Biochemist: The target is the bacterial endoribonuclease YbeY: MRAVILKCEVPSARRYRRAVSADARALLKLLSLDHCELSLVLTGDSRIRELNRAFRGKDRSTDVLSFPQLDSCAEARPQHATAHDETIPAALGDVVISMDTALRQAERLGVTPESRLRSLLIHGVLHLLGYDHEKSRAEARRMFARERELAAILTSGEKGFSRISSALAATPLPAIAQHP

The starting design is a 72-residue minibinder: QKPGVPDPLLARMAGKLERYLRRVLRKSGGKSEEYREQVREYIRQAEDIRKNGTEYEDFAKLFKEAVEFKKQ

Where does it sit?

Structural biologist: Mainly through helices 1 and 3, it covers the target's hydrophobic Leu51, Phe55, Phe67 and Leu70, along with the charged Arg47, Arg53, Asp71 and Asp94. Every structure and outcome here is predicted, and none is measured.

Biochemist: With that as the working design, what does L9Y do?

Structural biologist: Predicted affinity falls. In helix 1, binder Leu9 rests against target Leu51. Tyrosine keeps that contact, reaches target Val41 and Arg47, and hydrogen-bonds to Asp94. The added contacts don't explain the loss.

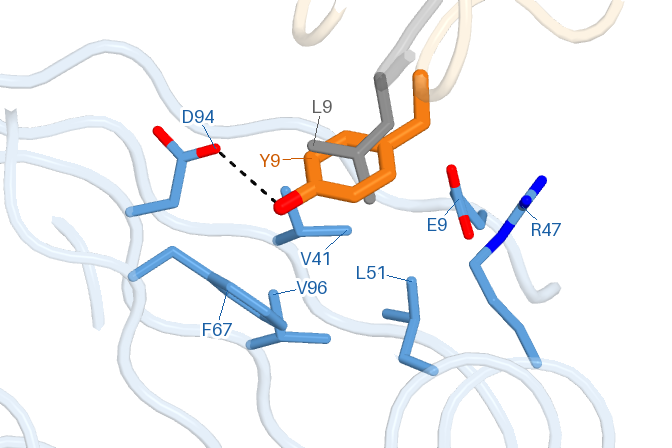
L9Y near target Val41, Arg47, Leu51 and Asp94, with the old side chain gray, the new one orange and target residues blue. In every panel, a dashed line is a polar contact in that particular model; some don't hold up in repeat predictions, and the text doesn't count them.

Biochemist: And D7E, in the loop before helix 1?

Structural biologist: It is predicted to diminish binding. Either acid forms a salt bridge with target Arg47 and lies near the like charge of target Glu9. Perhaps the longer glutamate fits that arrangement less comfortably.

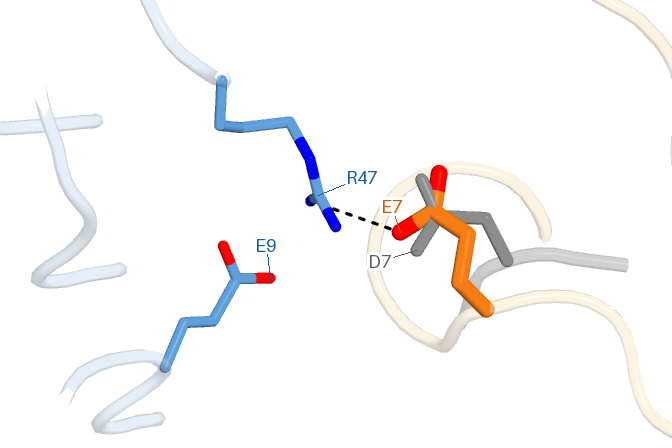
D7E beside target Glu9 and Arg47.

Biochemist: What about M13K?

Structural biologist: Computed binding goes down sharply. Binder Met13, in helix 1, lies against target Phe55 and Phe67, whereas the lysine variant cannot be placed reliably. Burying a charge against those rings is probably costly.

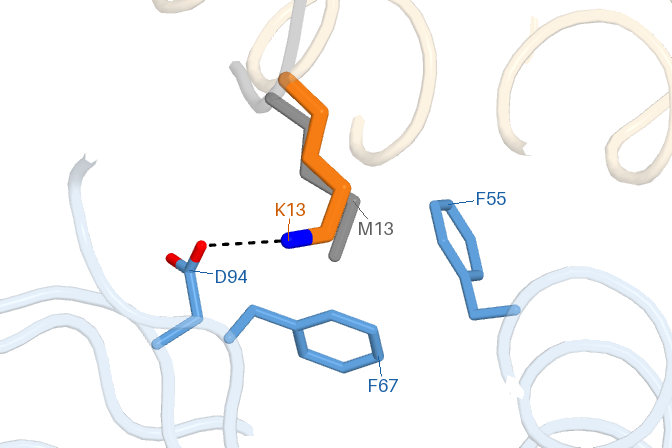
M13K with target Phe55, Phe67 and Asp94.

Biochemist: How does E57R fare, in helix 3?

Structural biologist: Predicted affinity is lower. Binder Glu57 pairs with target Arg53 and contacts Ala54. Arginine loses the salt bridge and only grazes that alanine, and its positive charge may be unwelcome there.

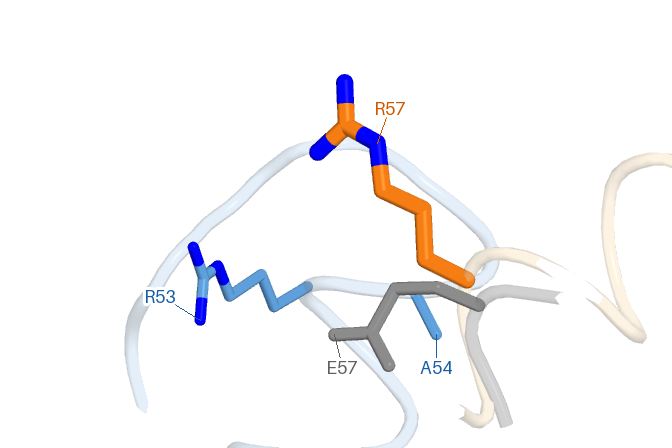
E57R next to target Arg53 and Ala54.

Biochemist: Further along that helix, F63R?

Structural biologist: Predicted affinity is about the same. Binder Phe63 leans on target Leu70, while arginine instead hydrogen-bonds to the backbone of target Pro68. One interaction may offset the other. The working design keeps phenylalanine.

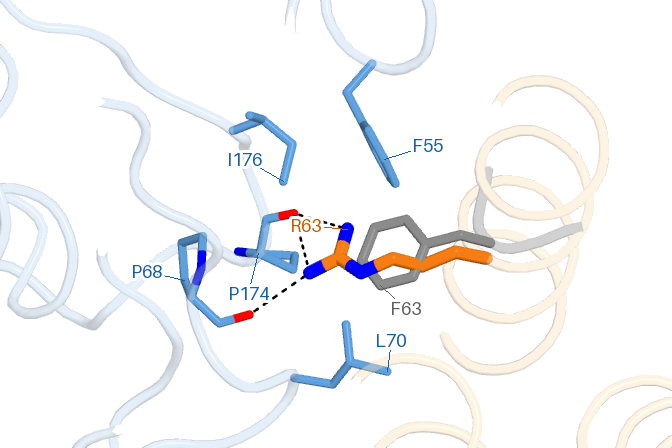
F63R among target Phe55, Pro68 and Leu70.

Biochemist: Back in the loop, what happens with D7W?

Structural biologist: That change is predicted to be very harmful. Tryptophan cannot replace the salt bridge from binder Asp7 to target Arg47, and no dependable binding arrangement emerges.

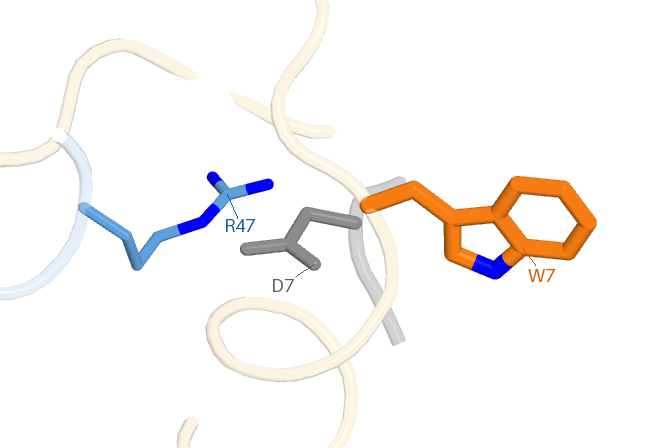
D7W alongside target Arg47.

Biochemist: And D7Y?

Structural biologist: Predicted affinity again falls steeply, leaving the binder's placement uncertain. Both aromatics remove the charge that pairs with target Arg47, and glutamate, which retains it, costs less. I infer that this position favors an acid, preferably a short one.

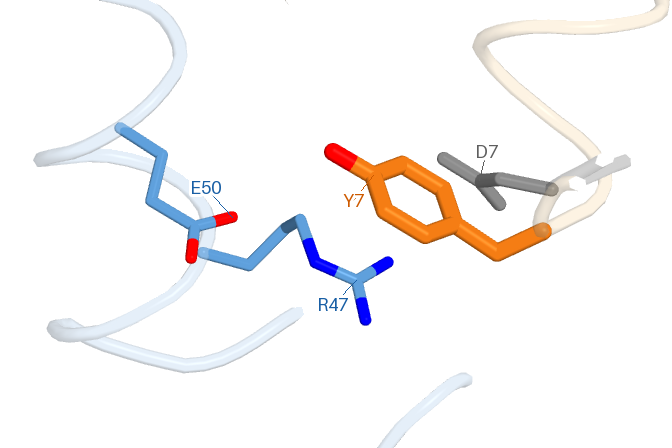
D7Y near target Arg47 and Glu50.

Biochemist: What does Y56W do, in helix 3?

Structural biologist: It is predicted to boost binding greatly, and it joins the working design. Binder Tyr56 hydrogen-bonds to target Arg47 and lies against Glu50, Leu51 and Phe55. Tryptophan gives up the hydrogen bond but keeps the other partners, and its broader ring may cover them better.

Elsewhere, binder Ala60 now meets target Ala54, and binder Phe63 and Lys64 reach target Phe55, although binder Leu9 leaves target Leu51. Helix 3 seems to settle more snugly.

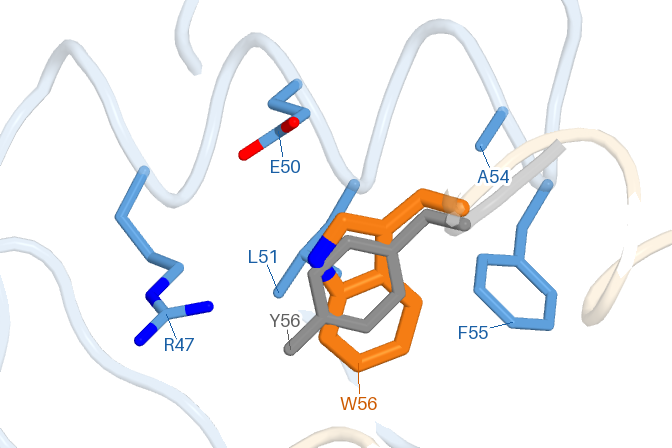
Y56W with target Arg47, Glu50, Leu51 and Phe55.

Biochemist: On that background, F63W?

Structural biologist: Computed binding goes down. Both rings contact target Phe55 and Leu70, but binder Lys70 loses its hydrogen bond to the backbone of target Leu70. The extra bulk may nudge the end of the helix away.

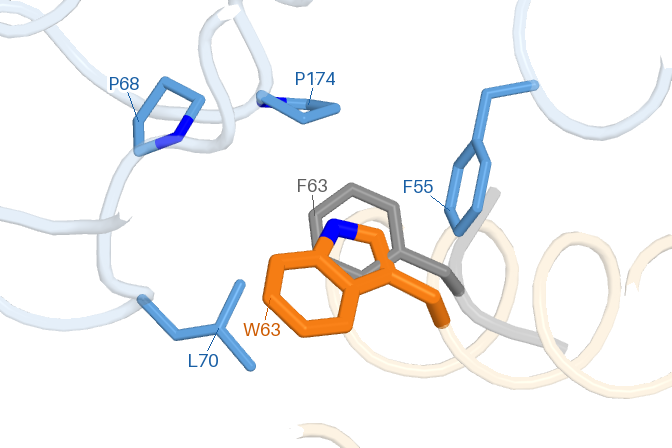
F63W beside target Phe55, Pro68 and Leu70.

Biochemist: What about the charge reversal R12D, in helix 1?

Structural biologist: Predicted affinity rises, so the working design now carries Y56W and R12D. Binder Arg12 forms a salt bridge with target Asp94, whereas aspartate pairs with target Lys7. Binder Leu9 also gains contact with target Val41, and binder Met13 with target Asp94. Together these apparently outweigh placing a new acid near that same aspartate.

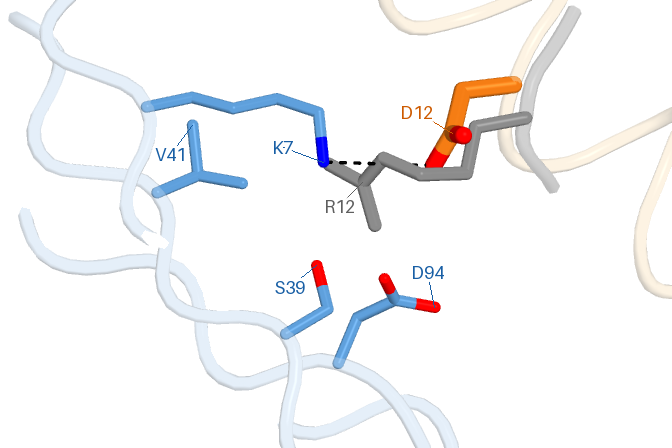
R12D among target Lys7, Ser39, Val41 and Asp94.

Biochemist: One helical turn along, K16Y?

Structural biologist: Predicted affinity is far lower. The salt bridge from binder Lys16 to target Asp94 disappears. Tyrosine hydrogen-bonds to the backbones of target Glu37 and Gly93 and presses against the surrounding surface, but the binder shifts and its Phe63 loses target Leu70. Accommodating the ring may disturb the wider fit, despite the new contacts.

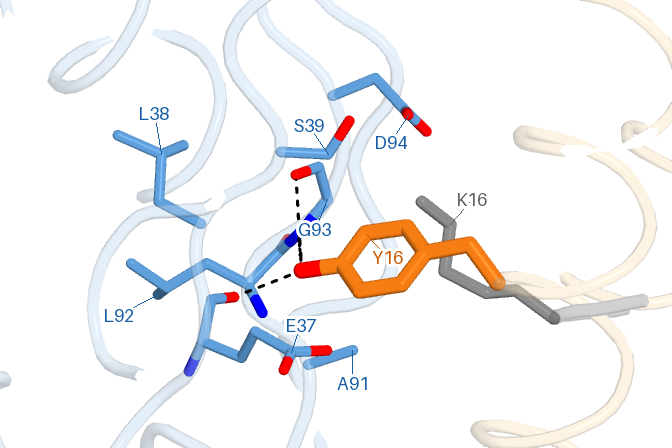
K16Y near target Glu37, Ser39, Gly93 and Asp94.

Biochemist: How about F59Y, in helix 3?

Structural biologist: It is predicted to be harmless, without enough benefit to be carried forward. Either ring sits against target Phe55, so the hydroxyl seems to add little. Binder Phe63 and Lys64 lose contact with that residue, and binder Val67 with target Leu70, at no evident net cost.

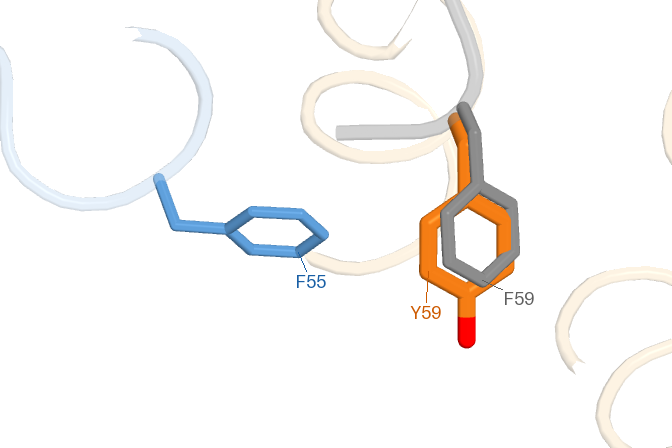
F59Y next to target Phe55.

Biochemist: And E57L?

Structural biologist: Computed binding holds roughly steady, and glutamate stays. Leucine keeps the contact with target Ala54 without the salt bridge to Arg53. That bridge therefore looks dispensable, suggesting that the earlier arginine variant suffers from charge repulsion or poorer packing.

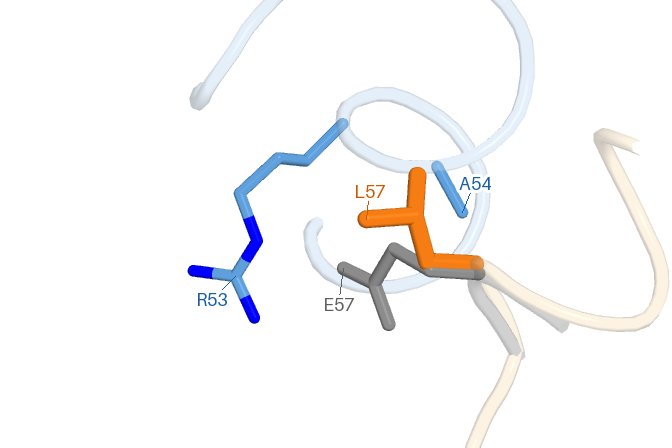
E57L with target Arg53 and Ala54.

Biochemist: What does K16H do?

Structural biologist: Predicted affinity hardly moves, so lysine remains. Histidine replaces the salt bridge to target Asp94 with a hydrogen bond. As in the tyrosine variant, binder Arg19 pairs with target Glu37 and binder Phe63 leaves target Leu70, so neither event alone explains tyrosine's penalty. Histidine may be tolerated because it is smaller and preserves a polar link to the aspartate.

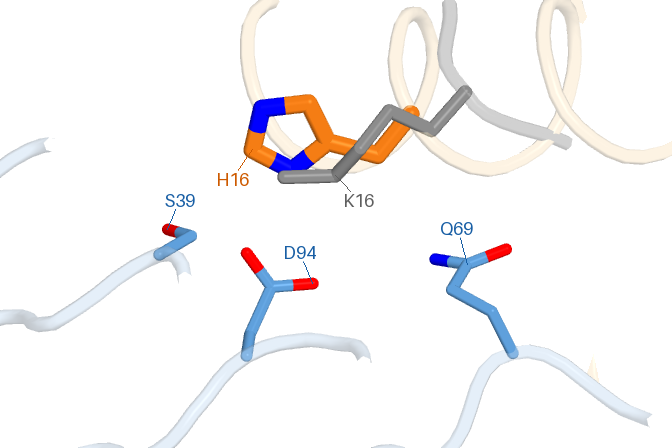
K16H beside target Ser39, Gln69 and Asp94.

Biochemist: What about K64N, in helix 3?

Structural biologist: Computed binding is essentially unchanged, and the change is not kept. Binder Lys64 lies against target Phe55 and hydrogen-bonds to its backbone, while asparagine makes no lasting contact. Those lysine interactions probably contribute little overall.

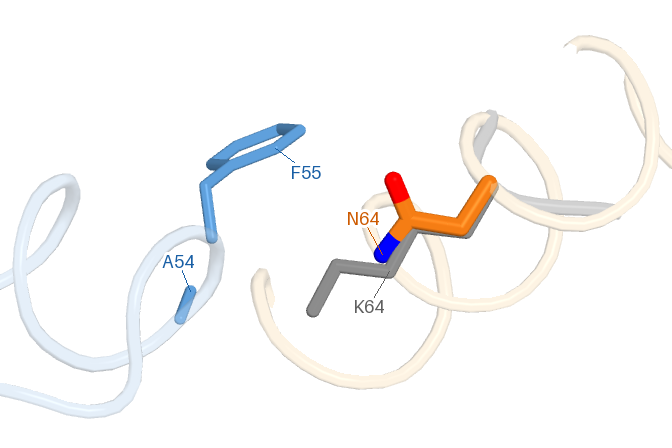
K64N near target Ala54 and Phe55.

Biochemist: And A60I, on the same helix?

Structural biologist: It is predicted to diminish binding severely. Binder Ala60 nestles against target Ala54 and Phe55. Isoleucine touches both and adds target Phe67, but its branched side chain probably crowds a space suited to a methyl group.

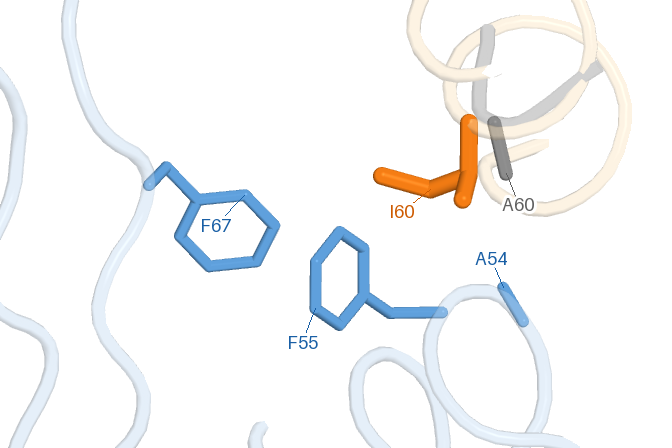
A60I among target Ala54, Phe55 and Phe67.

Biochemist: Which design comes out best overall?

Structural biologist: The variant with Y56W and R12D, whose predicted affinity is far higher than the starting design's: QKPGVPDPLLADMAGKLERYLRRVLRKSGGKSEEYREQVREYIRQAEDIRKNGTEWEDFAKLFKEAVEFKKQ

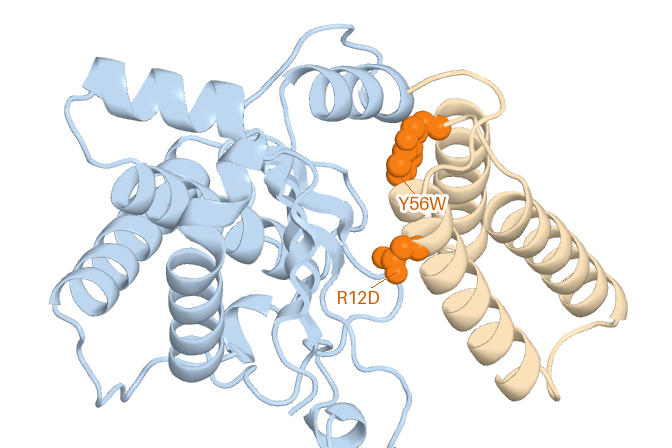
The final complex, with the target pale blue, the binder pale orange and the side chains from R12D and Y56W as orange spheres.

Biochemist: So what does this target want from a binder?

Structural biologist: The predictions favor closely fitted hydrophobic side chains around target Leu51, Phe55 and Phe67: the binder's broad Trp56, flexible Met13 and small Ala60, with Leu9 nearby. Around these they favor binder Asp7 facing target Arg47, binder Asp12 facing target Lys7, and lysine or histidine at binder position 16 facing target Asp94.

The binder has some latitude, tolerating leucine at 57, tyrosine at 59, arginine at 63 or asparagine at 64. The predictions argue most strongly against aromatics at 7, lysine at 13, tyrosine at 16 and isoleucine at 60, and also against glutamate at 7, tyrosine at 9, arginine at 57 and tryptophan at 63. Matching size and charge to each position appears to matter more than adding contacts.